The target is the ATPase component of a tungstate ABC transporter from Bacillota, possibly a single domain of it.

Target sequence: MKIEVVNAVKEYAGRKVLDIEHMVFKEGSIYGILGLNGSGKSTLLQSIAGFNKLNEGEIIYDGKDFNKVKDKISMMTQRPLLFNCSAGENIIMGLKFRKTPRKTVDARFEKYIKYFNINEILNKNGKRLSGGETQKVALFRTVILESDVIILDEPTASMDIESTLASETLIKDIMEDKRTVIFVTHDFYQAERIADYVIFMDKGKIIEQGETDNIFNNPKNAKVKMMLNK

Starting nanobody, numbered sequentially along the chain: QVQLVESGGGLVQPGRSLRLSCAASGYDGRFLLAAWYRQAPGKQRELVASILSSGGPYYADSVKGRFTISRDNGKNTVYLQMNSLKPEDTAVYYCNVIFGRYWGQGTQVTVSS

The two are predicted to dock like this:
Amino acid sequence: MKIEVVNAVKEYAGRKVLDIEHMVFKEGSIYGILGLNGSGKSTLLQSIAGFNKLNEGEIIYDGKDFNKVKDKISMMTQRPLLFNCSAGENIIMGLKFRKTPRKTVDARFEKYIKYFNINEILNKNGKRLSGGETQKVALFRTVILESDVIILDEPTASMDIESTLASETLIKDIMEDKRTVIFVTHDFYQAERIADYVIFMDKGKIIEQGETDNIFNNPKNAKVKMMLNK
Amino acid sequence: QVQLVESGGGLVQPGRSLRLSCAASGYDGRFLLAAWYRQAPGKQRELVASILSSGGPYYADSVKGRFTISRDNGKNTVYLQMNSLKPEDTAVYYCNVIFGRYWGQGTQVTVSS
Repeated sequence: MKIEVVNAVKEYAGRKVLDIEHMVFKEGSIYGILGLNGSGKSTLLQSIAGFNKLNEGEIIYDGKDFNKVKDKISMMTQRPLLFNCSAGENIIMGLKFRKTPRKTVDARFEKYIKYFNINEILNKNGKRLSGGETQKVALFRTVILESDVIILDEPTASMDIESTLASETLIKDIMEDKRTVIFVTHDFYQAERIADYVIFMDKGKIIEQGETDNIFNNPKNAKVKMMLNK
Repeated sequence: QVQLVESGGGLVQPGRSLRLSCAASGYDGRFLLAAWYRQAPGKQRELVASILSSGGPYYADSVKGRFTISRDNGKNTVYLQMNSLKPEDTAVYYCNVIFGRYWGQGTQVTVSS
């Protein structure tokens, strides 16, 4: 799914948090969104996911508005909350709500469980999980929907290195010609490892974007050079 | 209504074996995940082993190499083969399916000389 952001302004208490003239997310690609804290990264993801409304401008999804495509978009928030049920039930809950056939639910669960070392916790209540366990369950819950747009806000935060690398492999393995993955990370090496394109944000604006290797090897913007230590 | 019935518990000497069974009724299809838990007197219920519908098993460290979980999806039955039993394995063993949604009544296993 191609996503276009056009003249997007988002304000909180009269302060612009997003101020984006134009950006494009190509289908079939992984986009990493980078920038310092307060640059508007999470607000942009929430706007694309329909969790808030822009004050000005629009977001266009394959030439359509959000209401036409909302069931094809999934998001993992920065601090995901799990429901008061088992971890396993949290993972499949969205599929059950969509009335997905049980055979499909089982097949998808078995397909993705191999990326997570969580068998021991599947019967534990989601409210009693550690931070790393919560992140694994939230990522699994998001990916298992197999949405056309998958939005991940710091999906590997609180994970150990082994779990982080397994999650990165999962993000790459779920790619399809029509699927768009957009993720935020503070780990620039993670974006370098898995993103096809990167977008650097500062103060609600896009300050540099392009193919990951081009940007990381030859950044043009002075602030991006500083962030990449170049 | 899903009902789970555990069987195969009993009193045995250390080093002996038992095979636990959990038969499910009232469920249309196969369980995505089935598990065995145990609870010793005065302790919290702990996971012993679990198995996916595809046959991928998981074992707690305390039972690895001694216990084997298996399933017969055609009969909706889950088994726990317990070899080289120790006094520490003394507990009520509970069958569990569908991420803790359904529990059996438990079967007592006592390992004593």

All structures and binding outcomes here are computed predictions; none has been measured.

Should I expect S54N/I98Y to boost binding?

Prediction: Yes, a large boost is likely. In the binder's CDR3, Ile98 has no steady contact, whereas Tyr98 rests against the target's Ile92 and hydrogen-bonds to its Lys96, using both ring and hydroxyl. In CDR2, Asn54 gives up Ser54's backbone hydrogen bond to target Glu110, while binder Arg30 gains a salt bridge there. The tyrosine plausibly helps, though neither change is tested alone. This becomes the working design.

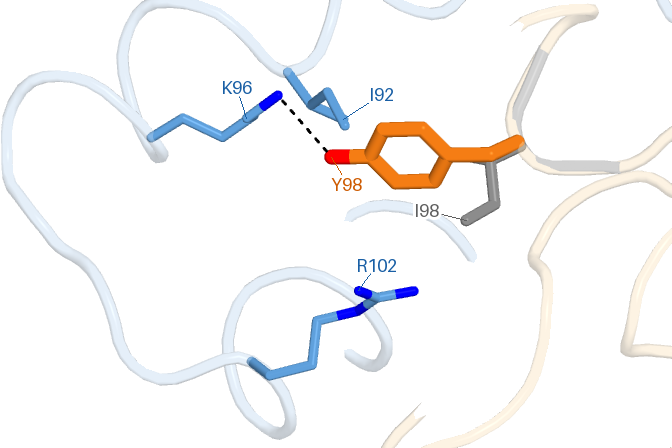
I98Y, with the old side chain in gray, the new in orange, and target Ile92, Lys96 and Arg102 in blue. These views use one predicted model apiece and draw its polar contacts as dashes; the discussion ignores those that don't recur across predictions.

What would you expect L52R/S53G/R101K to do to binding strength, if anything?

Prediction: Probably weaken it greatly. No reliable bound arrangement emerges. The changes replace Leu52, which lies against the target's Ile113 and Asn119; Ser53, which hydrogen-bonds to target Glu110; and CDR3's Arg101, which forms a salt bridge with target Glu89. Any of these could matter, and the working design stays.

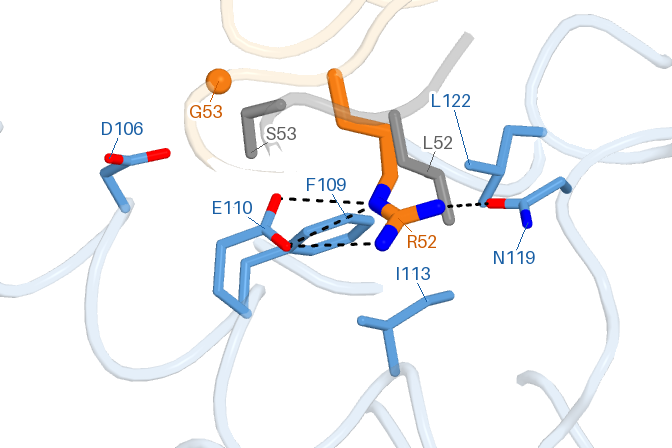
L52R/S53G near target Phe109, Glu110, Ile113 and Asn119.

Does L33F/P57T make this binder stickier to the target?

Prediction: No, much less sticky. In CDR1, Phe33 extends Leu33's contact with the target's Leu122 to Asn119 and Asn123, while CDR2 position 57 only grazes target Asn119 either way. However, binder Tyr98 loses its bond to target Lys96, and binder Phe99 leaves target Glu89. The larger ring may gain local contact at CDR3's expense. Both changes are dropped.

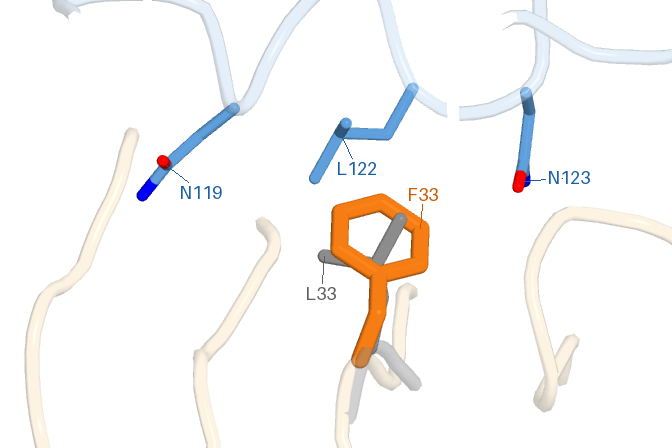
L33F beside target Asn119, Leu122 and Asn123.

In terms of binding, is D28E/L33Y/A34M an improvement or a regression over the working design?

Prediction: An improvement. Tyr33 keeps the contact with the target's Leu122 and both touches and hydrogen-bonds to its Asn123. A hydroxyl, which phenylalanine lacks, may suit this partly polar patch. Also in CDR1, Glu28 makes a backbone hydrogen bond to target Arg102, which Asp28 only brushes, and position 34 still has no steady contact. Binder Arg30 loses its salt bridge. The credit cannot be divided, and all three changes carry forward.

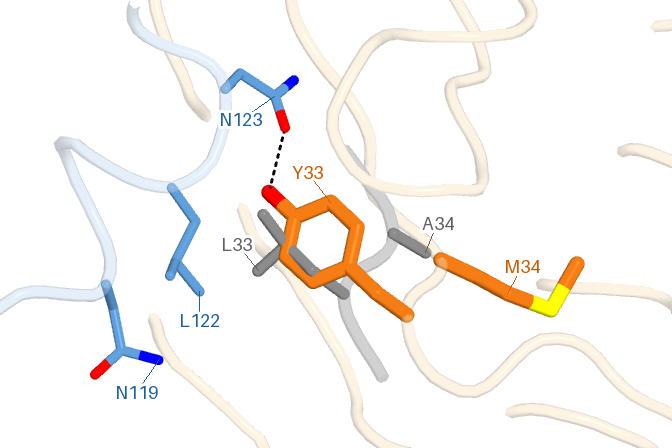
L33Y/A34M with target Asn119, Leu122 and Asn123.

Should I expect Y33I/L52F/S53N to boost binding?

Prediction: No, expect a steep decline. Ile33 hardly reaches the target's Leu122 and loses Tyr33's bond to Asn123. Phe52 adds target Ile113 to Leu52's contacts, and Asn53 hydrogen-bonds to target Asp106, but binder Phe99 loses its backbone bond to target Ser86. The losses around CDR1 and CDR3 may outweigh the CDR2 gains. The working design stands.

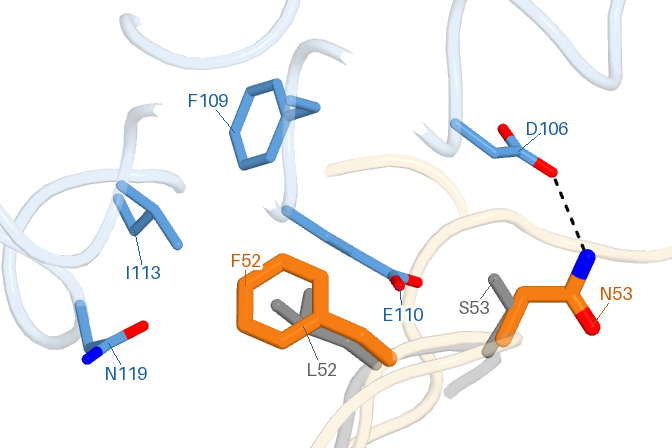
L52F/S53N near target Asp106, Phe109, Glu110 and Ile113.

What would you expect S53D to do to binding strength?

Prediction: Probably weaken it sharply. Ser53 hydrogen-bonds to the target's Glu110 through both backbone and side chain. Asp53 keeps only the backbone bond and brings a negative charge close to target Asp106. Losing a hydrogen-bond donor and adding repulsion on this acidic helix face likely explains the drop. Serine stays.

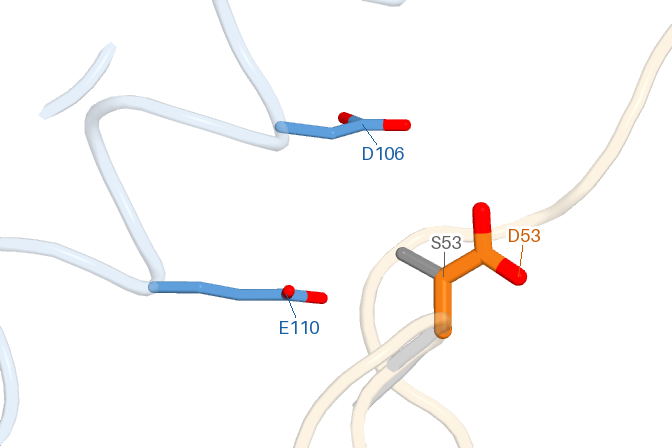
S53D next to target Asp106 and Glu110.

Does L32I/Y33N/S53N make the binder stickier?

Prediction: No, far less sticky. In CDR1, Ile32 retains Leu32's contacts with the target's Asp106 and Phe109 but loses Glu110. Asn33 still hydrogen-bonds to target Asn123 but no longer covers Leu122, and Asn53 keeps just one bond to target Glu110. Binder framework residues Tyr37 and Leu47 also lose packing. Polar bonds seem a poor substitute for close surface fit, and none of these changes is kept.

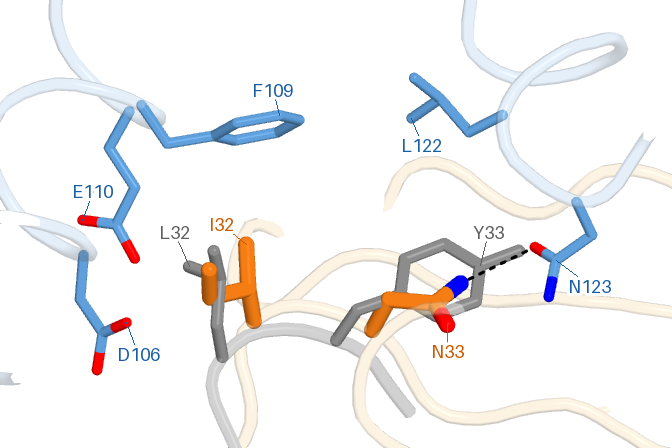
L32I/Y33N with target Asp106, Phe109, Glu110, Leu122 and Asn123.

For binding, is L52A an improvement or a regression?

Prediction: A major regression. Leu52 lies against the target's Phe109 and Glu110, and with alanine the complex cannot be modelled with confidence. A methyl group is probably too short to cover the aromatic ring and the glutamate's carbon chain. This single change marks Leu52 as important, and it remains.

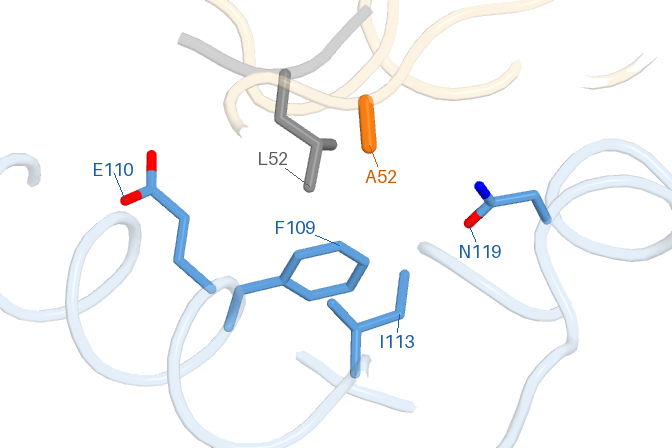
L52A facing target Phe109, Glu110, Ile113 and Asn119.

Should I expect F99A to boost binding?

Prediction: No, expect a large decline. Phe99 nestles among the target's Gly88, Phe109 and Leu122, with its backbone bonded to target Ser86. Alanine yields no dependable complex. It could in principle make the same backbone bond, so the ring filling this hydrophobic hollow is likely what matters. The working design keeps Phe99.

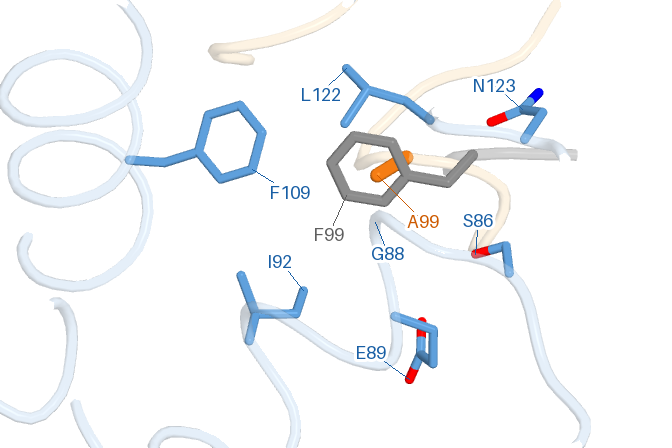
F99A among target Ser86, Gly88, Phe109 and Leu122.

What would you expect N96S to do to binding strength, if anything?

Prediction: Probably strengthen it. At the base of CDR3, Ser96 hydrogen-bonds to the target's Asn123 just as Asn96 does, so that contact does not explain the gain. Elsewhere, binder Leu47 reaches target Asn119 and binder Phe99 reaches target Glu89, while binder Ser53 trades its backbone bond with target Glu110 for a bond to Asp106. The smaller side chain may let the surfaces settle together. N96S joins the working design.

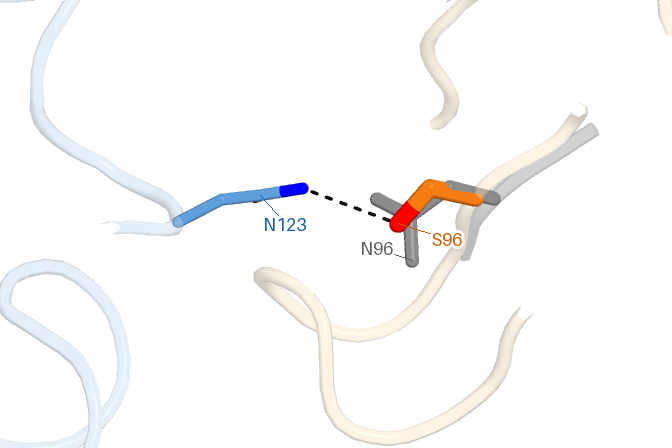
N96S beside target Asn123.

Does L52V/S53P make the binder stickier?

Prediction: No, much less sticky. Val52 touches the target's Asn119 instead of Phe109 and Glu110. Pro53 rests on target Glu110 but, having neither hydroxyl nor backbone NH, loses Ser53's bonds to it and to Asp106. Binder Asn54 and Tyr58 also lose hydrogen bonds, suggesting that CDR2 as a whole sits less well. The pair is discarded.

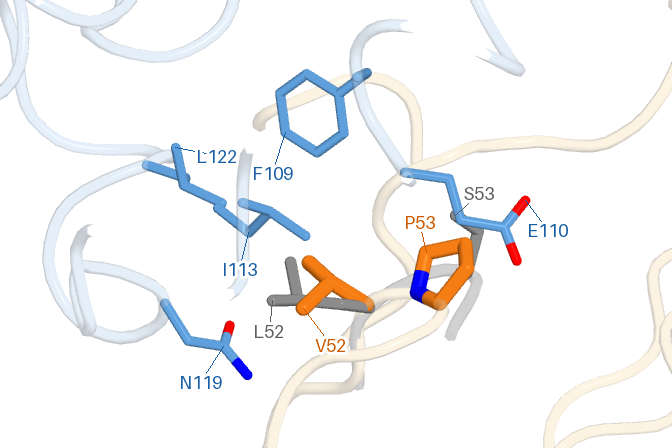
L52V/S53P near target Phe109, Glu110 and Asn119, with the old binder laid onto the new pose.

In terms of binding, does Y58H/F99N improve on the working design or regress?

Prediction: It regresses severely, leaving no credible bound model. In CDR2, Tyr58 lies against the target's Asn119 and Glu120 and hydrogen-bonds to the latter, a reach histidine may lack. Asn99 offers a small polar amide where a ring meets target Phe109 and Leu122. Given F99A, that could suffice, so the effect of His58 is unclear. Neither is adopted.

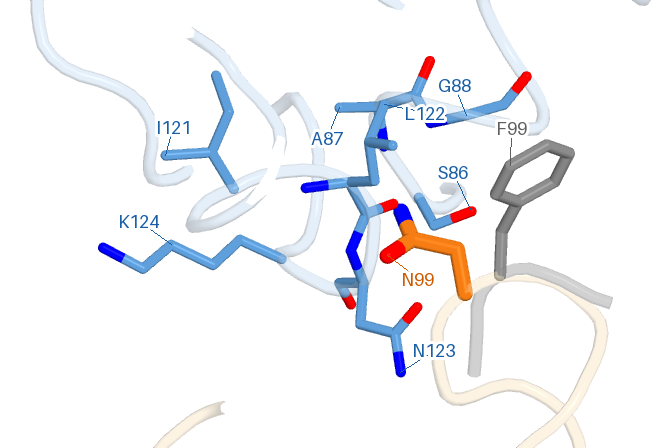
F99N near target Ser86, Gly88 and Leu122, with the variant laid onto the earlier design's pose.

Should I expect Y98W/F99S to boost binding?

Prediction: No, expect a sharp fall. Again the binder finds no convincing placement. Trp98 lacks the hydroxyl that Tyr98 offers the target's Lys96, and Ser99 is small and polar. A larger ring next door apparently cannot make up for losing Phe99, although tryptophan is not tested alone. The working design is unchanged.

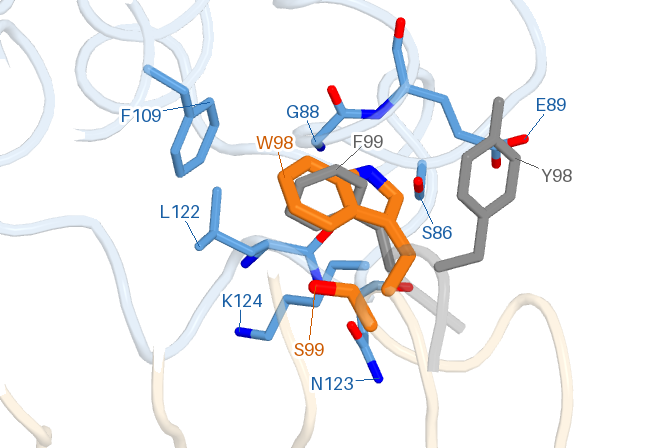
Y98W/F99S near target Gly88, Glu89, Phe109 and Leu122, with the variant laid onto the earlier design's pose.

What would you expect R30S/P57T to do to binding strength?

Prediction: Probably nothing. By now Arg30 in CDR1 only skims the target's Arg102 and Asp106, and Ser30 skims Arg102. Neither residue at position 57 makes steady contact. Both sites seem peripheral, which suggests that Phe33 was the costlier part of L33F/P57T. With no gain, the working design stays.

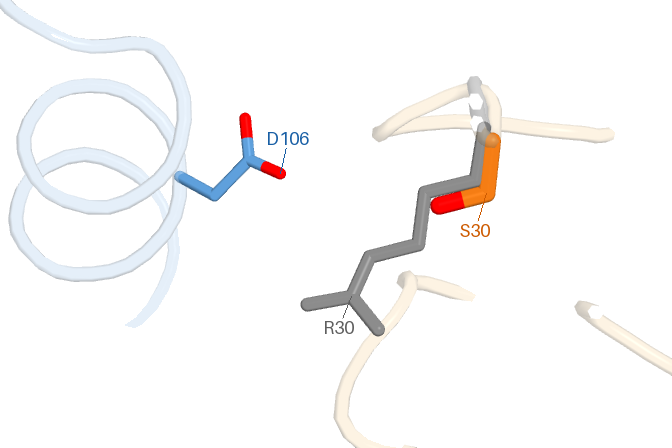
R30S near target Asp106.

Does G29R/S53Y/N54T make the binder stickier?

Prediction: No, less sticky. Arg29 in CDR1 finds no steady partner. Tyr53 leans on the target's Asp106 but gives up Ser53's bonds to Asp106 and Glu110, while Thr54 touches the first and hydrogen-bonds to the second. Binder Glu28 gains a salt bridge with target Arg102, but binder Ser96 loses its bond to target Asn123. The new contacts apparently compensate only in part, and the changes are set aside.

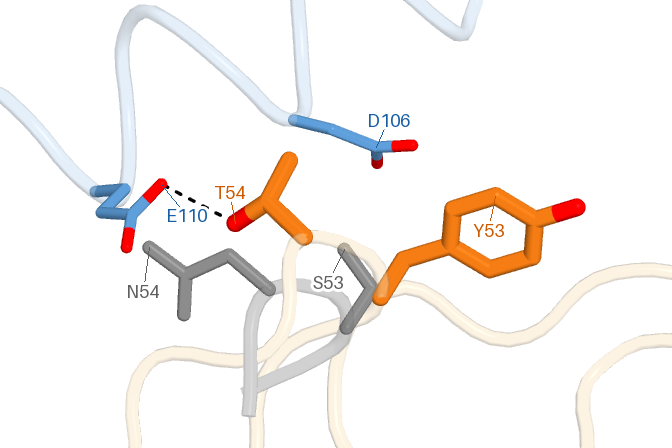
S53Y/N54T against target Asp106 and Glu110.

For binding, is F99M an improvement or a regression?

Prediction: A large regression, with no trustworthy complex. Methionine is hydrophobic and fairly large, yet does not stand in for Phe99 against the target's Gly88, Glu89, Phe109 and Leu122. Together with the alanine, asparagine and serine variants, this suggests that the site needs a flat, rigid ring as well as nonpolar bulk. Phe99 is retained.

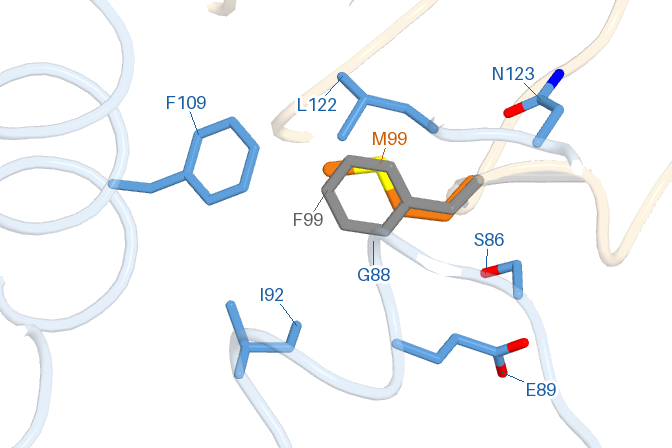
F99M among target Gly88, Glu89, Phe109 and Leu122.

Should I expect Y33V/S50D/L52R to boost binding?

Prediction: No, expect a big decline. In CDR2, Asp50 hydrogen-bonds to the target's Asn119, which Ser50 merely brushes, and Arg52 lies along target Phe109, Glu110 and Ile113, forming a salt bridge with Glu110. But Val33 loses Tyr33's contact with target Leu122, and binder Ser53 and Asn54 lose their bonds to target Glu110. Arginine may displace its neighbours' bonds instead of adding to them. These changes are not kept.

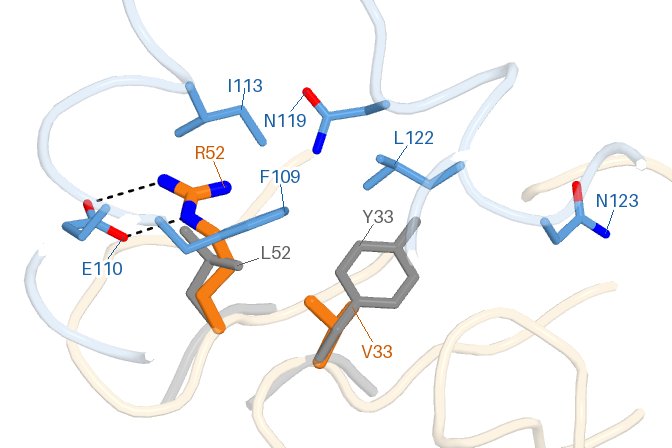
Y33V/L52R with target Phe109, Glu110, Ile113 and Leu122.

The best design overall is the working design from the N96S step. It carries D28E/L33Y/A34M/S54N/N96S/I98Y and is predicted to bind far better than the start, with a confidently modelled interface.

Final sequence: QVQLVESGGGLVQPGRSLRLSCAASGYEGRFLYMAWYRQAPGKQRELVASILSNGGPYYADSVKGRFTISRDNGKNTVYLQMNSLKPEDTAVYYCSVYFGRYWGQGTQVTVSS

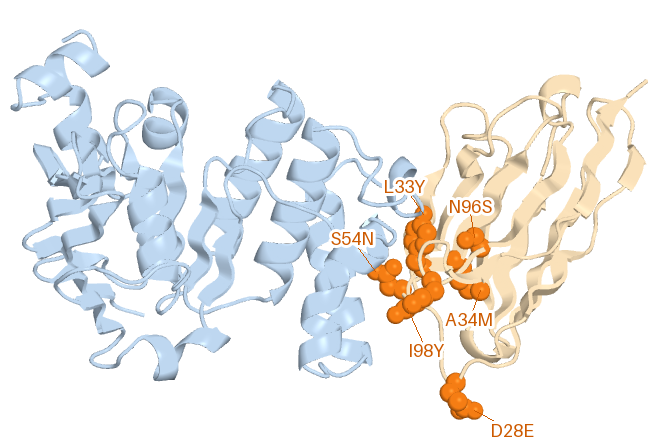
The whole final complex, with the target in pale blue, the binder in pale orange and side chains that differ from the start as orange spheres.

The predictions favor a binder that covers the target's Phe109 and Leu122 with well-fitted nonpolar groups. Phe99 and Leu52 have the firmest support, since single changes to either undo the modelled complex. Binder Leu32 also covers target Phe109, and Tyr33 covers target Leu122, though that tyrosine is only ever introduced alongside other changes.

Around this core, they favor neutral hydrogen-bonding groups: binder Ser53 and Asn54 against the acidic helix bearing target Asp106 and Glu110, Tyr37 and a small Ser96 at target Asn123, Tyr58 at target Glu120, and Tyr98 at target Lys96. Binder Arg101 pairs with target Glu89, while positions 30 and 57 appear tolerant.

They disfavor a non-aromatic residue at binder position 99, a shortened side chain at 52, a negative charge at 53, and combinations that shrink Tyr33 or gain new contacts at the cost of established ones.